User: How can a nanobody cover a site that mixes charged side chains with greasy patches and proline-rich loops? The target is a tetratricopeptide repeat protein from Pseudomonadota.

Target: MLWLALLASQAAPSSPCQYDRARLLALDQNAFDQDMTGGWRKLEEDGCEAEAADLVRDWRVAHNARDSILFWHEGQLRADLGQTEKAIALFRQSYKSVKQDHGMGWNFYVDGTIAFLRRDHAAFDAAKTKLAALPRPANFTFEGPDGKPVPVKWPLNMNVLEGLSRCWDKSYKIAYACATPLMRIKAPDPK

Starting nanobody: QWQLVESGGGLVQAGGSLRLSCTASGFTVSKYGMGWYRQTAGNEREWVALINIYGITIYADSVKGRFTISRDNAKNTVYLQMNSLKPEDTAVYYCTANKSRLDVGVGYLYWGQGTPVTVSS

Co-folded model of the target and the binder:
């Protein structure tokens, strides 16, 4: 007696969301995740969030990558798509140890984001309070892409949690866009 | 490549109104978070208003109810209507565009040259 398994067919991606998969999976992590004009971000910019989410997952798997930021970005894309339980599972994998976090409040930001997705206002308010209480490191600066320090508003990611609070009744996709931009002052190029 | 050009600043008496304009080139304003910041002498630039890609508008508390941000996609232009102006609104006003996600590790604001606003008395 032969065992036959039916393979589930996969629908082809929509025409405007085709991409060179082999090329993108071959990128190193910085080119894949931090290039504002390439990697998975190009797909997101083009409105191809589902394809971007799957690509981040596939890149992580192909490279056996465990960096917190990759789980975070995949989780954000899943949250944007309304895939809430998948997003929460991915966000939980983005937690940092005390050594990895260096007092930057990442885990409080993750806590607040998960609480938003769970509509747990008490846990959300607790996360915001803990993040707000985080002491600012002396002479803290953030390095820009040109290698020069830029000022950022402390604490990090409070702008995002404030946006989620402001747009509490909205989906993650919409509420995330209620965040104010980071206060990174980039001087205009000289004319 | 990307350019933001502000106009419409000037001198106005307290209680008056101004409309600032910000015309973009090199990109489409509806695809990005657009906003206004202002800067007084000796201080850091402060956020004033945002219009996001979904058309949701958000304001700093100090201007809420008096200022309105809007977008005209056909003209690739963002506006800041400033009503009931006060002397503390005196600043250089900058149009901004945000290309990326707003979390740490990503996020650059692109800036115009600024347009000065002076509110007298």
């Amino acid at each position: 007696m032969l065992w036959l398994a039916l393979l589930a067919s996969q629908a082809a991606p929509s025409s405007p969301c085709q991409y060179d998969r082999a090329r993108l999976l071959a990128l190193d992590q910085n080119a894949f995740d931090q290039d504002m004009t390439g990697g998975w971000r190009k797909l997101e910019e083009d409105g191809c969030e589902a394809e971007a989410a799957d690509l981040v997952r596939d890149w992580r798997v192909a490279h056996n990558a465990r960096d917190s930021i990759l789980f975070w970005h995949e989780g954000q894309l899943r949250a944007d798509l309304g895939q809430t339980e998948k997003a929460i599972a991915l966000f939980r994998q983005s937690y940092k140890s005390v050594k990895q976090d260096h007092g930057m409040g990442w885990n409080f930001y993750v806590d607040g984001t998960i609480a938003f997705l769970r509509r747990d206002h008490a846990a959300f308010d607790a996360a915001k309070t803990k993040l707000a209480a985080l002491p600012r490191p002396a002479n803290f600066t953030f390095e820009g892409p040109d290698g020069k320090p830029v000022p950022v508003k402390w604490p990090l990611n409070m702008n995002v949690l404030e946006g989620l609070s402001r747009c509490w009744d909205k989906s993650y996709k919409i509420a995330y866009a209620c965040a104010t931009p980071l206060m990174r002052i980039k001087a205009p190029d000289p004319k | 490549q990307w350019q933001l050009v502000e106009s419409g600043g000037g001198l106005v008496q307290a209680g008056g109104s101004l409309r600032l304009s910000c015309t973009a080139s090199g990109f489409t304003v509806s695809k990005y978070g657009m906003g206004w910041y202002r800067q007084t002498a000796g201080n850091e630039r402060e956020w004033v208003a945002l219009i996001n890609i979904y058309g949701i508008t958000i304001y700093a508390d100090s201007v809420k109810g008096r200022f309105t941000i809007s977008r005209d996609n056909a003209k690739n232009t963002v506006y800041l209507q400033m009503n009931s102006l006060k002397p503390e609104d005196t600043a250089v006003y900058y149009c901004t565009a945000n290309k990326s996600r707003l979390d740490v590790g990503v996020g650059y604001l692109y800036w115009g040259q600024g347009t000065p606003v002076t509110v007298s008395s």

Reply: It has to bury nonpolar surface while giving polar groups partners to replace water. Every structure and outcome here is computed, and none is measured. Numbering is sequential along each chain, with no antibody scheme. Each design modifies the reference, the best design so far.

User: What about Y to K at position 32 and I to Y at position 58?

Reply: The design ranks lower. In CDR1, K32 turns a hydrogen bond with target E45 into a salt bridge. In CDR2, Y58 leaves target R166 and C178 for T180. The nanobody also sits differently, so neither substitution can be blamed alone.

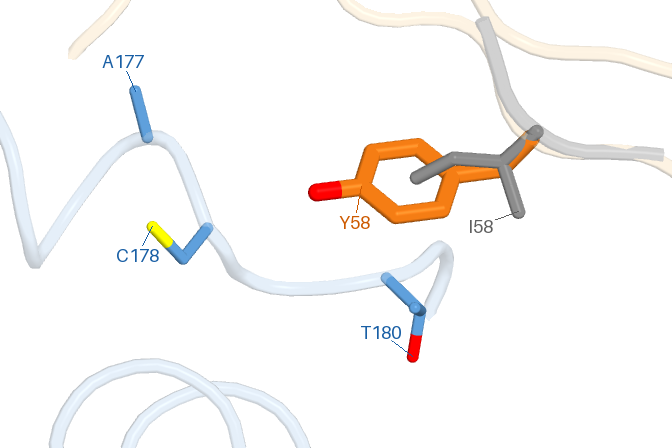
I to Y at position 58 near target C178 and T180, with the old binder overlaid on the new pose (old side chain gray, new orange, target blue). Dashes in these pictures mark polar contacts in a single prediction; some don't hold up in repeat predictions, and the text doesn't count them.

User: R to D at position 101 and G to E at position 107?

Reply: Predicted binding is far worse. In CDR3, R101 pairs with target E44 and D80, which would probably repel aspartate, while G107 has no steady partner. The new complex is too uncertain to confirm that explanation.

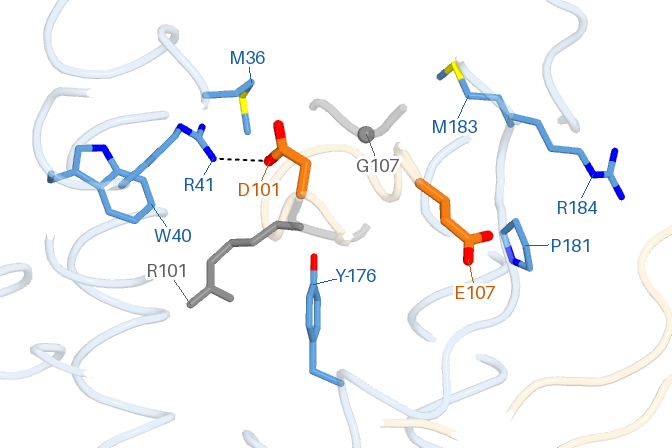
R to D at position 101 and G to E at position 107, with target R41 and Y176.

User: Y to E at position 54 and L to V at position 109?

Reply: This ranks far lower. Y54 rests against target K173, I174 and A177, and L109 against P181. Both substitutions may weaken nonpolar packing, but no reliable placement emerges.

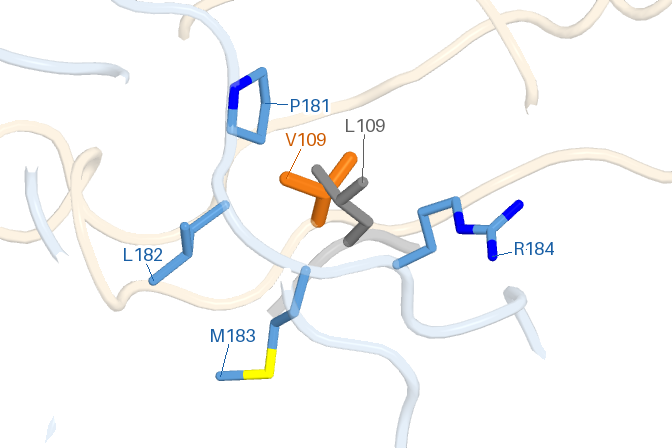
L to V at position 109, near target P181 and L182.

User: Y to R at position 54 and Y to H at position 108?

Reply: It is predicted to bind far worse, and its position is uncertain. Losing the ring beside target I174 may matter, as may disturbing Y108's contact with target P145.

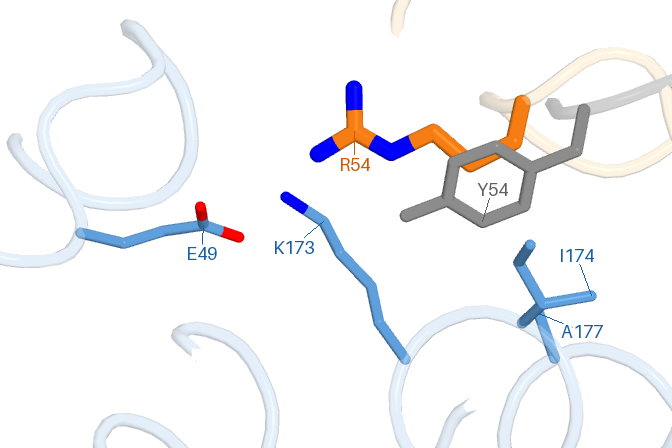
Y to R at position 54, beside target K173, I174 and A177.

User: L to Y at position 50 and K to M at position 99?

Reply: The pair ranks lower. Both original residues only graze the target, as does M99, while Y50 reaches target P181. Binder R101 stops packing against target Q76 and Y176, which may outweigh the added contacts.

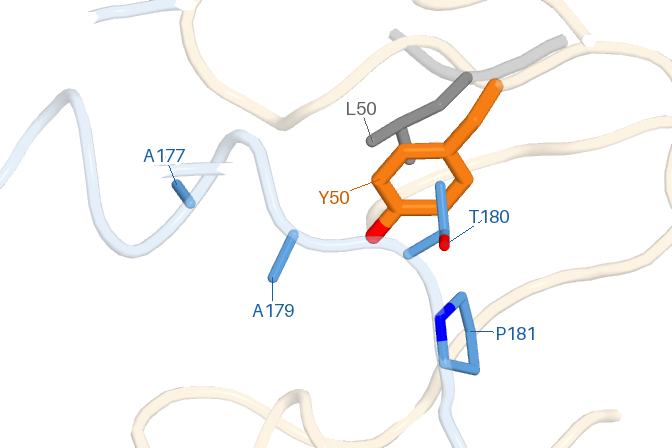
L to Y at position 50, near target T180 and P181.

User: T to R at position 28 and D to E at position 103?

Reply: The ranking is essentially unchanged, so the start remains the reference. Position 28 has no steady contact either way, and E103 keeps aspartate's side-chain hydrogen bonds to target Q76, Y109 and Y176.

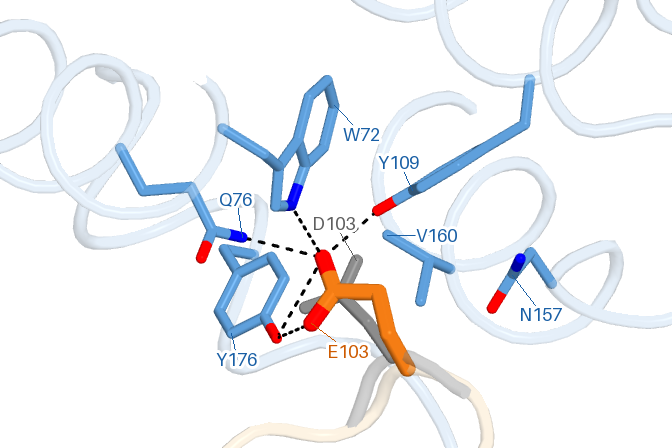
D to E at position 103, among target Q76, Y109 and Y176.

User: Y to F at position 54 and V to L at position 104?

Reply: This ranks higher and becomes the reference. F54 keeps tyrosine's contacts, suggesting the hydroxyl is dispensable. L104 retains a backbone bond to target N157 and reaches W106, F142 and L156, while binder G105 gains backbone bonds to target N159 and L182. Covering that greasy patch plausibly helps, though neither substitution is tested alone.

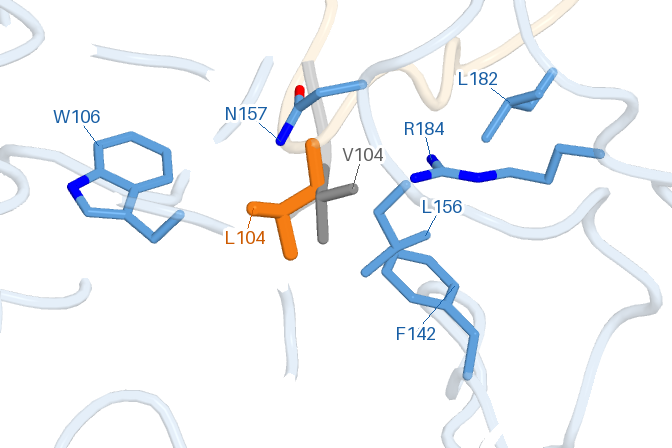
V to L at position 104, beside target W106, F142 and L156.

User: F to M at position 54 and L to V at position 102?

Reply: The design falls far below the reference, with no trustworthy pose. L102 touches target P181 and bonds through its backbone to Y176. Shorter, branched valine may fit poorly there, and methionine lacks the flat ring that F54 lays against target I174.

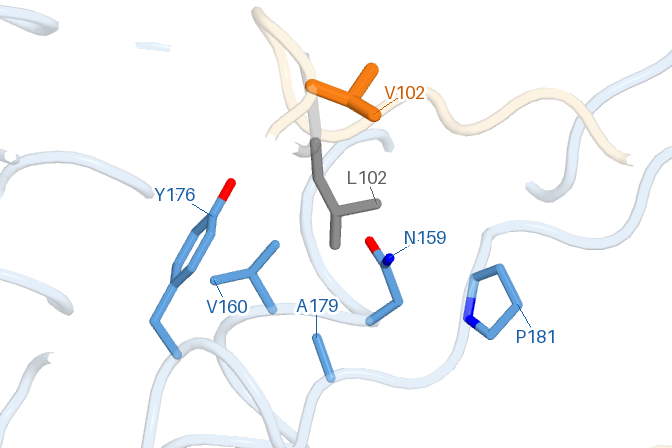
L to V at position 102, near target Y176 and P181.

User: N to T at position 52 and L to V at position 104?

Reply: Predicted binding is far worse. T52 touches target A177 and C178 but loses asparagine's hydrogen bond to the A177 backbone. V104 no longer reaches target W106, F142 or L156, and the nanobody shifts. Either loss could contribute.

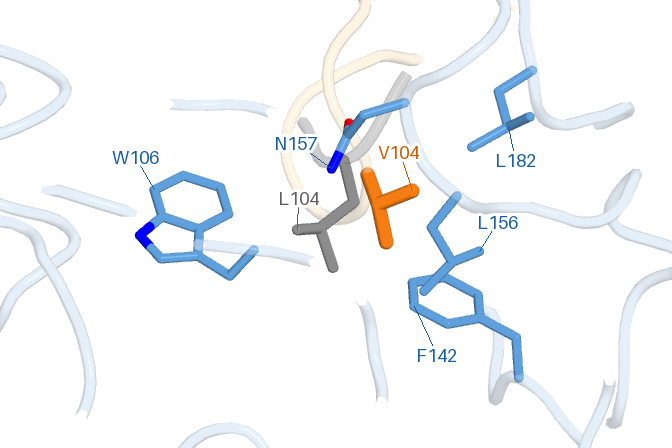
L to V at position 104, with target W106, F142 and L156.

User: R to Y at position 101 and L to S at position 102?

Reply: That ranks far lower. Y101 meets target M36 and R41 but cannot replace the salt bridges to E44 and D80. Small, polar S102 gives up the packing against target P181.

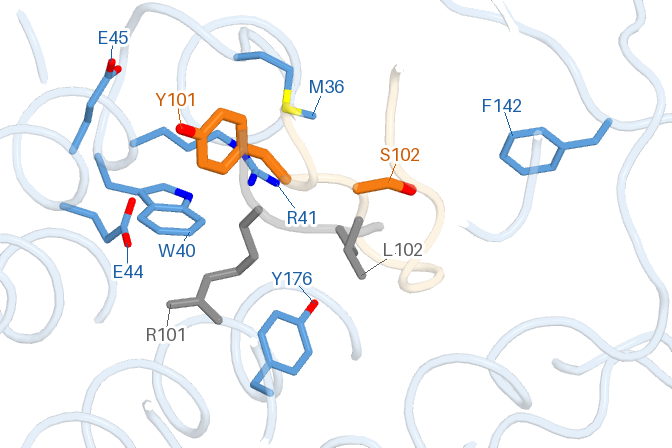
R to Y at position 101 and L to S at position 102, near target M36, R41 and E44.

User: K to H at position 99 and V to E at position 106?

Reply: It is predicted to bind worse. H99 settles against target M36, whereas lysine makes little contact. E106 trades packing with target F142, V152 and L182 for a salt bridge to R41, and neighbouring backbone bonds disappear. The new charge pair apparently does not compensate.

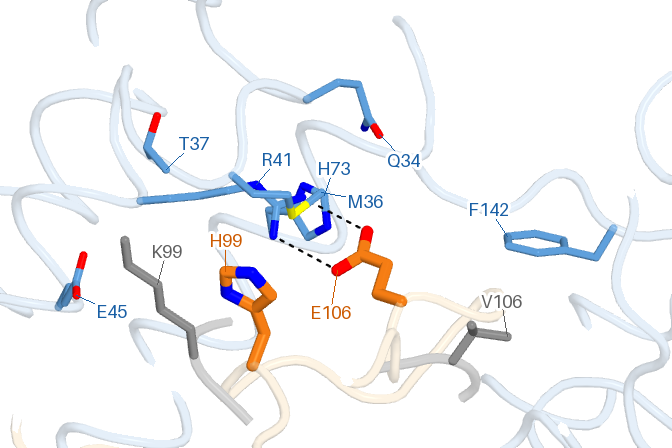
K to H at position 99 and V to E at position 106, with target M36, R41 and F142.

User: G to F at position 105 and L to F at position 109?

Reply: The result ranks lower. F105 reaches target F142 and L156, and position 109 goes from glancing contacts to packing against target I185. However, the pose moves and glycine's backbone bonds to target N157, N159 and L182 vanish, perhaps because a side chain prevents close approach.

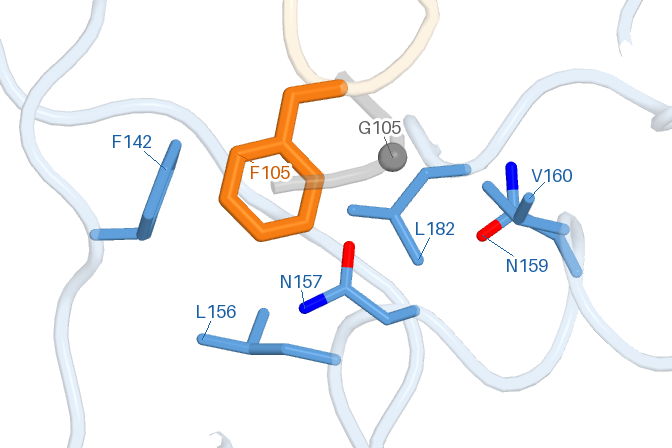
G to F at position 105, near target F142, L156 and N157.

User: S to W at position 100 and Y to F at position 110?

Reply: Binding is expected to worsen. Serine only brushes target M36, while W100 lies against Y176, T180 and P181. Binder L104 and G105 lose backbone bonds, suggesting the bulk displaces the loop. Position 110 has no steady partner in either design.

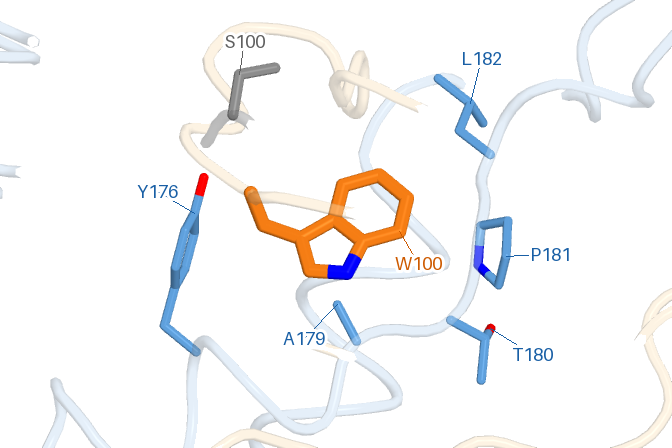
S to W at position 100 near target Y176 and P181, with the old binder overlaid on the new pose.

User: G to A at position 33 and D to E at position 103?

Reply: This is predicted to bind better and becomes the reference. Position 33 has no steady contact before or after. E103 keeps aspartate's salt bridge to target R41 and adds a hydrogen bond to H73. The earlier E103 design, which ranks level with the start, has different partners there, so extra reach may help only in this setting. A33 could also contribute indirectly.

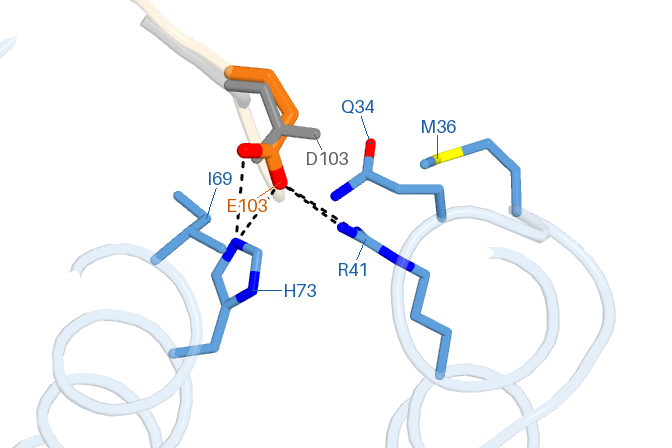
D to E at position 103, beside target R41 and H73.

User: R to S at position 101 and L to V at position 104?

Reply: It ranks far lower. S101 hydrogen-bonds to target E44 but loses arginine's salt bridges. V104 leaves target L156 for Y176 and A179 as the nanobody shifts.

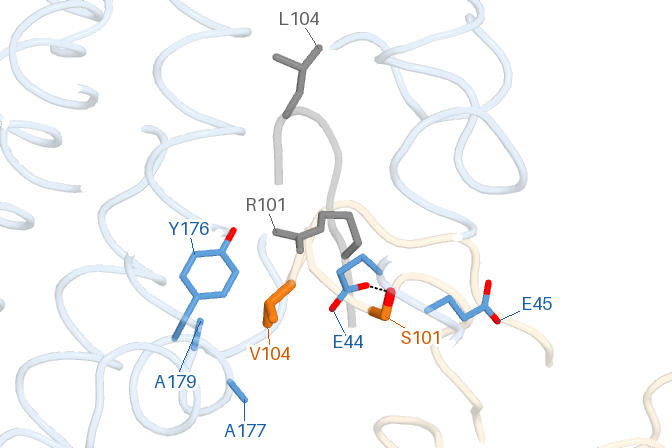
R to S at position 101 and L to V at position 104 near target E44 and Y176, with the old binder overlaid on the new pose.

User: Which design is best overall?

Reply: The one carrying A33, F54, E103 and L104, which is predicted to bind far better than the start.

Final nanobody: QWQLVESGGGLVQAGGSLRLSCTASGFTVSKYAMGWYRQTAGNEREWVALINIFGITIYADSVKGRFTISRDNAKNTVYLQMNSLKPEDTAVYYCTANKSRLELGVGYLYWGQGTPVTVSS

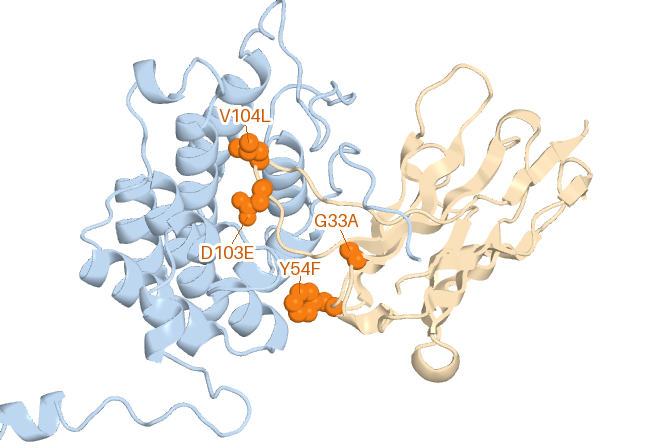
The final complex, with target pale blue, binder pale orange and substituted side chains as orange spheres.

User: What does this target want from a binder?

Reply: The predictions favor a CDR3 with arginine at 101 for target E44 and D80, an acid at 103 for target R41, and leucines at 102 and 104 for target P181 and L156. They also favor glycine at 105 for backbone bonding and a nonpolar residue at 106. In CDR2, they prefer asparagine at 52 and an aromatic ring at 54, both beside target A177.

Because the substitutions come in pairs, these preferences are inferences. They argue against removing the charge at 101, shortening those leucines, placing charge at 54 or 106, or adding bulk at 50, 100 or 105, where new contacts come with the loss of existing ones.